The target was a DUF416 family protein.

Target sequence: MIIRNKLKKIDLSKPGAITEIDLILHSIEDMPNLSLGQIFTLCPEREDIGSILVGLCAALFYLKCPEFNFAEWKVYKNRDFSFEEKQLIISGLLNVIKYSHIEISDEIDALDYIYAACLALYTISPEKAEAELVKELKLKPTESLIEALGMLVGHSFKGYITKETFLLLKHFAEKNSGGLSDRAKIVLKEDVERMNAIYHFL

Starting minibinder sequence: MREVIKLAFSVLFIVLGAKETDNTAEEYEGMIKTVKEDYKEASEALREALKDDPERYEKVKALVNKIFNTAIKVLEKLKSEV

The predicted pose of the binder on its target:
Amino acid sequence: MIIRNKLKKIDLSKPGAITEIDLILHSIEDMPNLSLGQIFTLCPEREDIGSILVGLCAALFYLKCPEFNFAEWKVYKNRDFSFEEKQLIISGLLNVIKYSHIEISDEIDALDYIYAACLALYTISPEKAEAELVKELKLKPTESLIEALGMLVGHSFKGYITKETFLLLKHFAEKNSGGLSDRAKIVLKEDVERMNAIYHFL
Amino acid sequence: MREVIKLAFSVLFIVLGAKETDNTAEEYEGMIKTVKEDYKEASEALREALKDDPERYEKVKALVNKIFNTAIKVLEKLKSEV
């Protein structure tokens, strides 16, 4: 089977691109035994695809808390990643979120990928996860990034949002109509208000 | 479905946090209460969201039950070890 050729043809702008990459990744018989470098280079012509492949593996690994028994990734059982490996994983997780296209993809699939990547991002970089999402949102706003930020700040164990993040979400919510504004209003109402009611931080 | 998926992942966040911190018995009990309330809310939301798709409802229901019951079991064990 020619996995590389399938990956090379993927258009990241289309709905379901992340799901297609995920299905191709799971079709690889030896996939649990591949290294980060091997996963990243499954399609060496497309660094964007390689990044997403790493992000998908990382997201599945962090859902594999033994008590929940979801699935196993051998390469991610050891949590002692180098600084460079962590940066590759963080970039991959952010790309999984960015290319989920929640506004045009099947909402259930997009939410699963966004939330799994968000959980993994929080786990690997708990003190920087919010800042990483804010940085990406400022560079290129998407509904998927707003959704991820809402999950992180409203449902993480810490239950904490910075003033910068809150004002950014309000900025999007207070703009004219549009998908970004509507998503920000949902996140403020359902995620931020939930956290504030529990922790009284605003 | 947004609510169901959100609450399931929220419970994973709670369990991960609880395993990484030292908490009092009262704090674990508060977490267990939160998870039980979320379990009820997620179950009600799932029934409404998938009321017209019973095959998918039963499949997702089984996963939701496993996630929430496992979370409660983990938290109860952590509480017992205080």

All structures and outcomes described here were computed rather than measured.

The first trial made the mutation M31L, and the variant was predicted to perform far better against the target than the starting design. In the binder's second helix, Met31 had rested against target Phe157, whereas Leu31 lay against target Ile198 and Tyr199. The first helix also adjusted, bringing binder Ser10 against target Met151 and binder Ile14 against target His155. Leucine suits a nonpolar patch, but the benefit may equally have come from removing methionine and letting the interface resettle. This variant became the baseline, the design on which further mutations were made.

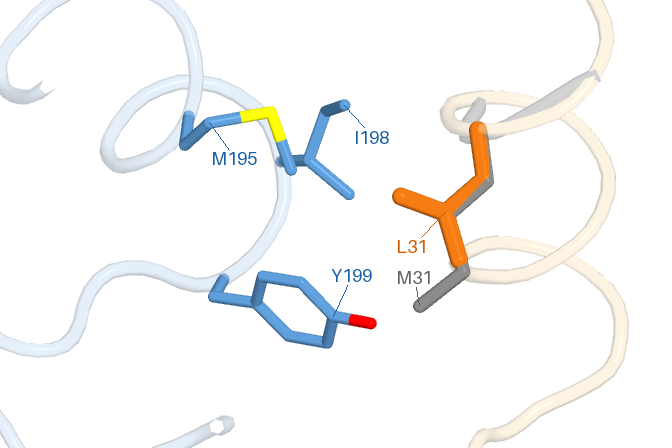
M31L near target Met195, Ile198 and Tyr199, with the old binder laid onto the new pose, the old side chain gray, the new one orange and target residues blue. Each close-up shows one of several predicted models, with close polar atoms joined by dashes; some don't hold up in repeat predictions, and the text doesn't count them.

The N23G variant of the second trial was modelled as about as good a binder as the baseline. Asn23, in a binder loop, had leaned on target Tyr199 and hydrogen-bonded to it, while glycine only grazed target Phe157 and Lys158. Either that hydrogen bond contributed little or changes elsewhere, including new salt bridges from binder Arg2, made up for it. The baseline kept Asn23.

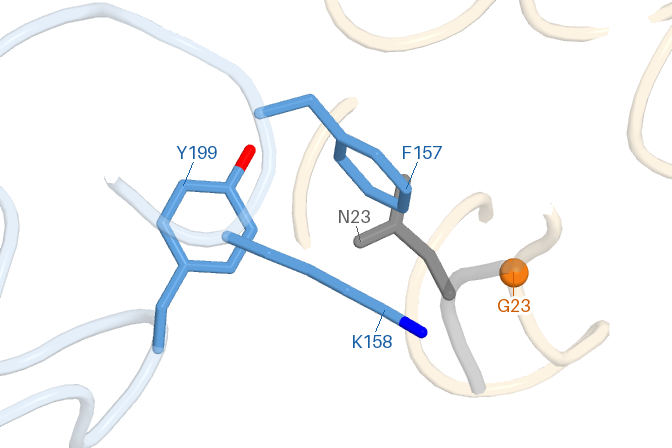
N23G beside target Phe157, Lys158 and Tyr199.

In the third trial, D22N+L31G left the binder's predicted hold on the target much as before. Binder loop residue 22 lost a marginal contact with target Lys158, Gly31 gave up the packing against target Ile198 and Tyr199, and the pose shifted. Since glycine has no side chain to offer, the result suggested that leucine's own contacts were not the whole reason for its earlier advantage. Neither mutation was kept.

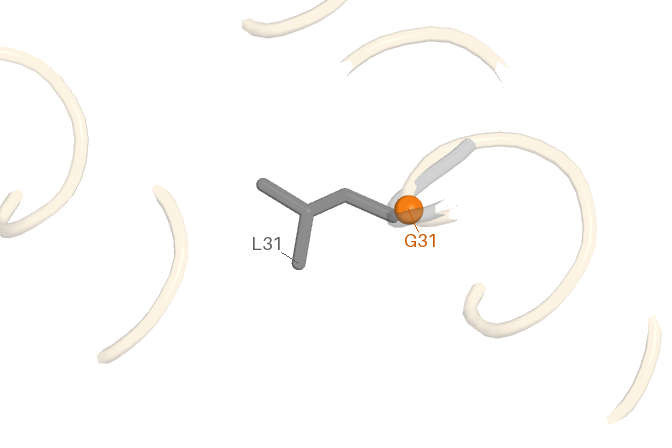
L31G, with the old binder laid onto the new pose and no target residue close enough to be drawn.

The fourth trial, E20I, was expected to leave binding essentially unchanged. Glu20, in the binder's first helix, had only brushed target Tyr122, and isoleucine settled against target Pro126. Binder Ile14 meanwhile lost contact with target His155 and Met195, so one nonpolar contact may simply have been traded for others. The baseline stood.

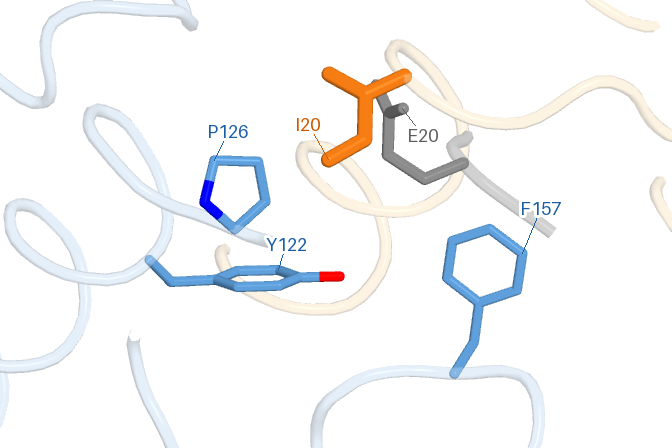
E20I with target Tyr122, Pro126 and Phe157.

For V15S+V74M, the fifth trial, the computed effect on binding was roughly neutral. Val15 in the binder's first helix had touched target Phe68, and Val74 in its third helix had touched target Glu67. Neither replacement found a lasting partner, although binder Leu12 gained contact with target Leu119. The two valine contacts appeared dispensable in this combination, and the pair was not adopted.

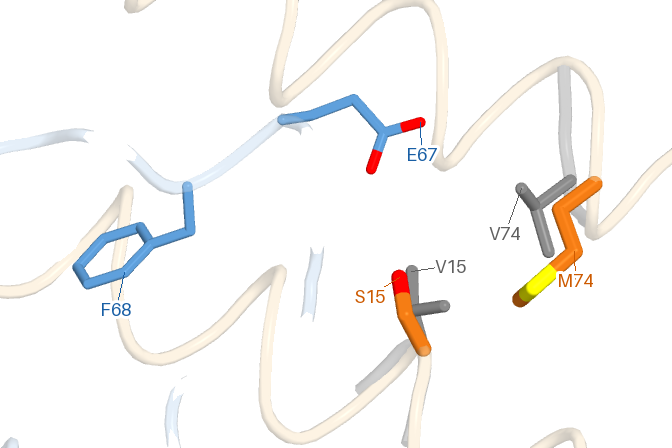
V15S+V74M opposite target Glu67 and Phe68.

The sixth trial introduced F9M+L63Y, which was predicted to perform far worse than the baseline. Phe9, in the binder's first helix, had covered target Tyr115 and Ala116, but methionine retained only Tyr115. In the binder's third helix, Tyr63 lost the contact that leucine had made with target Phe70. A flexible chain may have been a poor substitute for a broad aromatic ring, or the larger tyrosine may have fitted badly; the trial could not separate the two. Both were dropped.

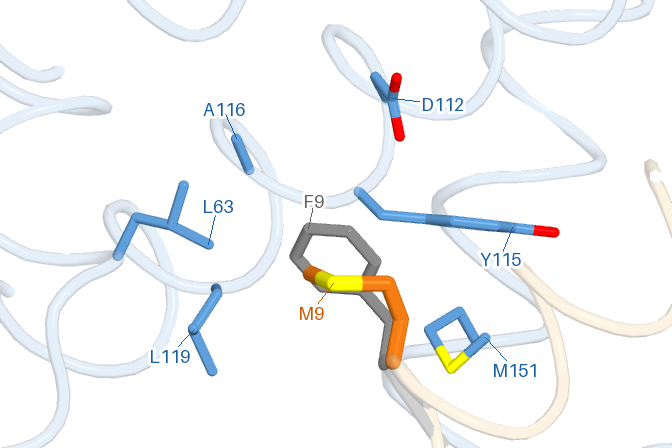
F9M among target Leu63, Asp112, Tyr115, Ala116, Leu119 and Met151.

The F9A+L31F variant of the seventh trial was a worse predicted binder than the baseline. Binder Ala9 still touched target Tyr115 but not Ala116, and binder Phe31 touched target Tyr199 but not Ile198. A new salt bridge and backbone hydrogen bond linked binder Arg56 to target Asp106. Both variants lacking Phe9 had thus lost Ala116 and fared poorly, which hinted that the ring mattered, though each carried a second mutation. The baseline was retained.

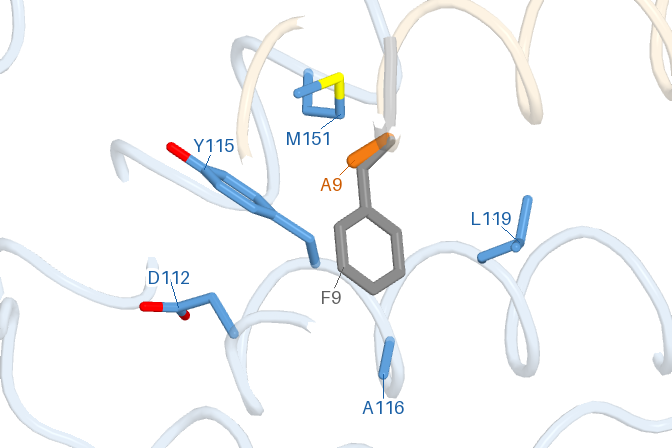
F9A facing target Asp112, Tyr115, Ala116, Leu119 and Met151.

In the eighth trial, V15Q made the modelled binder stick far less tightly. Binder residue 15 lost target Phe68 and the pose shifted, breaking the first helix's contacts from Lys6, Ser10 and Ile14 to target Glu147, Met151 and His155, respectively. Serine had surrendered the same Phe68 contact without evident cost in the fifth trial, so the likelier difficulty was accommodating glutamine's longer polar side chain. Val15 stayed.

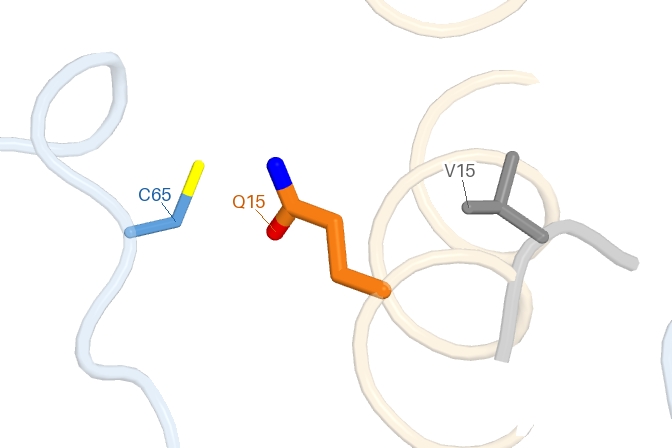
V15Q near target Cys65, with the old binder laid onto the new pose.

The ninth trial, L12M+V74R, was expected to strengthen binding. In the binder's first helix, Met12 kept leucine's contact with target Phe68 and also reached Trp73. Binder Arg74 replaced valine's packing against target Glu67 with a hydrogen bond to that residue's backbone, and binder Ala71 gained contact with target Phe68. Methionine's pliable, sulfur-containing chain sits well against aromatic rings, and arginine can donate hydrogen bonds at long reach, so either could have helped. Both joined M31L in the new baseline.

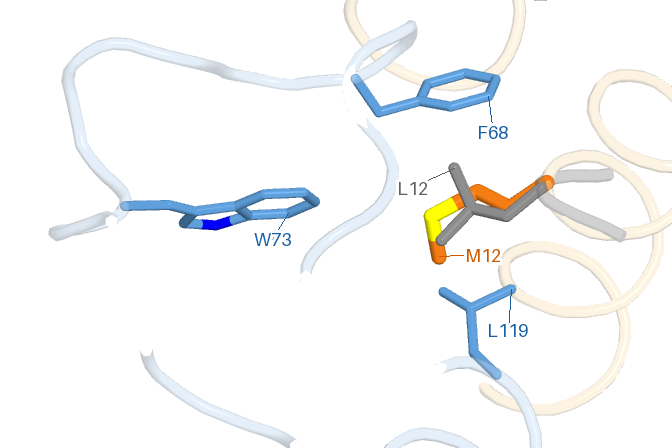
L12M with target Phe68, Trp73 and Leu119.

For M12D+R74E, the tenth trial, the computed effect was strongly unfavorable for binding. Binder Asp12 lost target Phe68 and Trp73 and scarcely reached target Leu63, while binder Glu74 held no stable contact. Binder Val15, Leu16 and Lys19 also lost packing along the same target loop. Plausibly, one carboxylate was costly to place among nonpolar residues, and the other could neither donate the backbone hydrogen bond nor sit comfortably near acidic Glu67. The pair was discarded.

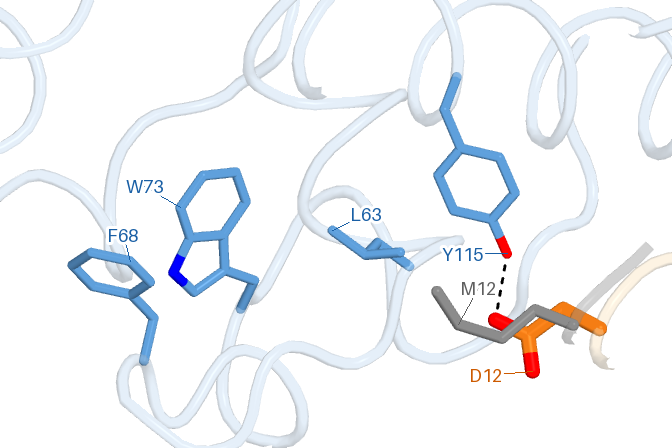
M12D amid target Leu63, Phe68, Trp73 and Tyr115.

The eleventh trial made T34V, which was predicted to perform on par with the baseline. Threonine and valine alike, at this site in the binder's second helix, only skimmed target Arg194 and Ile198. Exchanging a hydroxyl for a methyl group preserved the shape and apparently mattered little at the fringe of the interface. Thr34 remained.

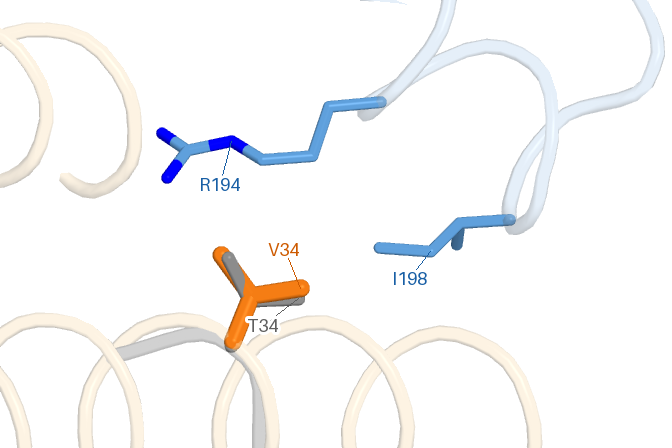
T34V beside target Arg194 and Ile198.

The M12L+L31A variant of the twelfth trial was modelled as a worse binder than the baseline. Binder Leu12 kept target Phe68 and exchanged Trp73 for Phe70 and Leu119, while binder residue 31 switched from target Ile198 to Phe157. Binder Lys6 also lost its salt bridge to target Glu147. The result fitted a preference for methionine at position 12, but the change at position 31 could also have been responsible. Neither was carried forward.

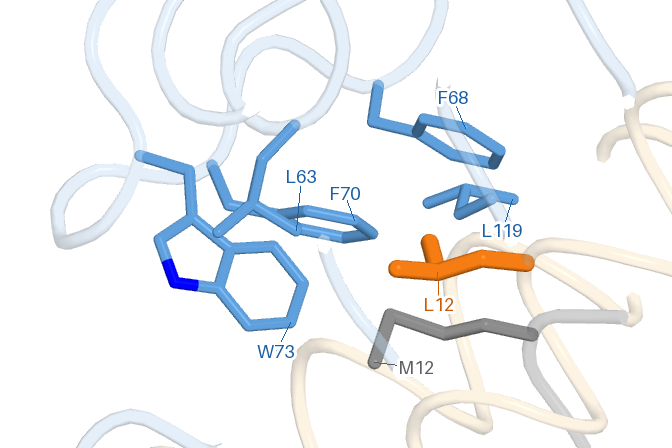
M12L among target Leu63, Phe68, Phe70, Trp73 and Leu119.

In the thirteenth trial, M12K+R74V loosened the binder's predicted grip. Binder Lys12 lay against target Phe68 and Leu119 but missed Trp73, and binder Val74 touched target Glu67 without the hydrogen bond. The salt bridge from binder Lys66 to target Glu72 also disappeared. Lysine's hydrocarbon stem can supply packing that aspartate cannot, perhaps explaining a smaller setback than in the tenth trial, although position 74 differed too. The baseline kept Met12 and Arg74.

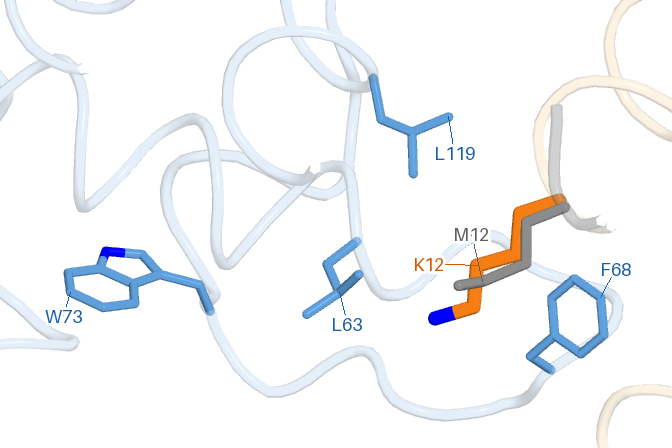
M12K with target Leu63, Phe68, Trp73 and Leu119.

The fourteenth trial, K19N, was expected to leave binding about the same. Lys19, in the binder's first helix, had rested against target Glu67 and formed a salt bridge with it, and asparagine offered a hydrogen bond to the same residue. A neutral polar partner seemed sufficient there, but it brought no clear advantage and was not adopted.

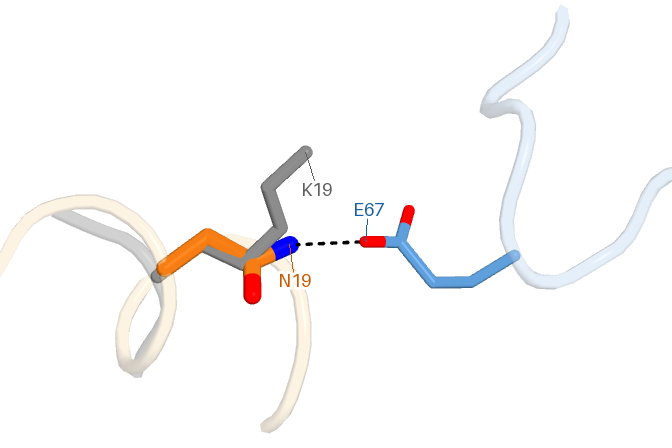
K19N opposite target Glu67.

For F9D+S10D, the fifteenth trial, the computed effect was highly unfavorable for binding. In the baseline, binder Phe9 had nestled against target Tyr115, Ala116 and Met151, and binder Ser10 had touched target Met151 and hydrogen-bonded to His155. The variant could not be placed reliably on the target, so its contacts were unknown. Two adjacent negative charges were probably ill suited to a largely nonpolar surface bordered by acidic residues. Both mutations were rejected.

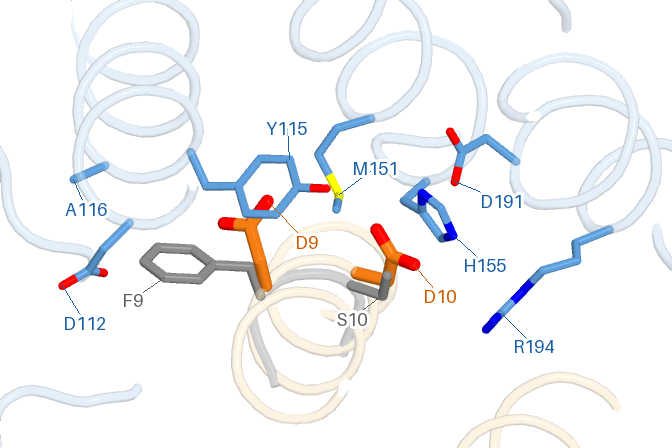
F9D+S10D laid onto the earlier design's pose, with target Asp112, Tyr115, Ala116, Met151, His155, Asp191 and Arg194.

The sixteenth trial made L63V, which was predicted to perform about as well as the baseline. Shortening this side chain in the binder's third helix removed its contact with target Phe70 and left only a glancing approach to Trp73. That contact therefore seemed dispensable, and its loss alone was unlikely to explain the sixth trial. The binder kept Leu63.

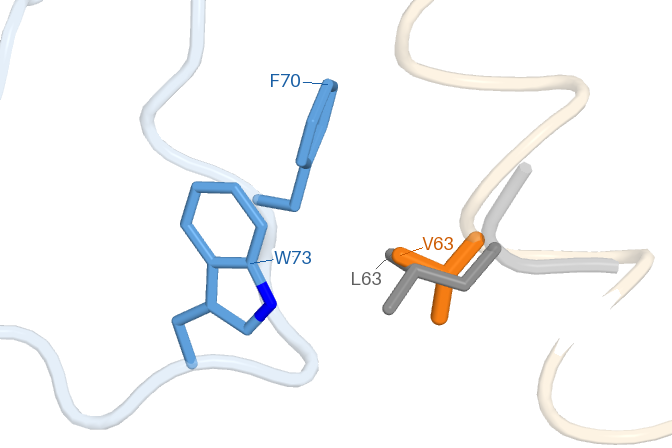
Binder mutation L63V near target Phe70 and Trp73.

The best design overall was that of the ninth trial, carrying L12M+M31L+V74R. It ranked far above the starting design in predicted binding, and its interface was modelled with confidence.

Final sequence: MREVIKLAFSVMFIVLGAKETDNTAEEYEGLIKTVKEDYKEASEALREALKDDPERYEKVKALVNKIFNTAIKRLEKLKSEV

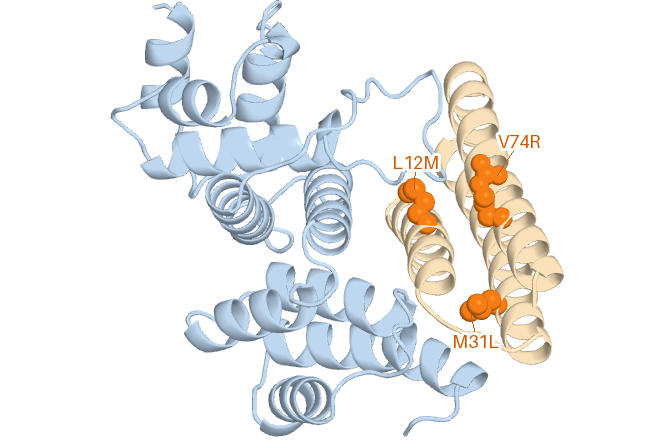
The whole final complex, with the target pale blue, the binder pale orange and the side chains of L12M+M31L+V74R as orange spheres.

The predictions favored a binder whose first helix presented a broad nonpolar face: aromatic Phe9 against target Tyr115, Ala116 and Met151, flexible Met12 against target Phe68 and Trp73, and compact Val15 beside target Phe68. Small, polar Ser10 of the binder hydrogen-bonded to target His155. Binder Phe13 and Leu16 covered the surface around target Leu119 and Tyr122, while salt bridges joined binder Lys6 to target Glu147, Glu190 and Asp191, and binder Asp38 to target Arg194. These last four binder positions were never varied, so their importance rested on the modelled structure alone.

On the binder's other helices, the predictions preferred leucine to methionine at position 31, and favored arginine at position 74, reaching the backbone of target Glu67, when paired with Met12. Binder positions 20, 23, 34 and 63 tolerated the single substitutions tried, and position 19 accepted either a charged or a neutral hydrogen-bond donor. The changes to avoid were glutamine at position 15 and, on the evidence of paired mutations, removal of the ring at position 9, a charge of either sign at position 12, and acidic side chains at positions 9, 10 and 74.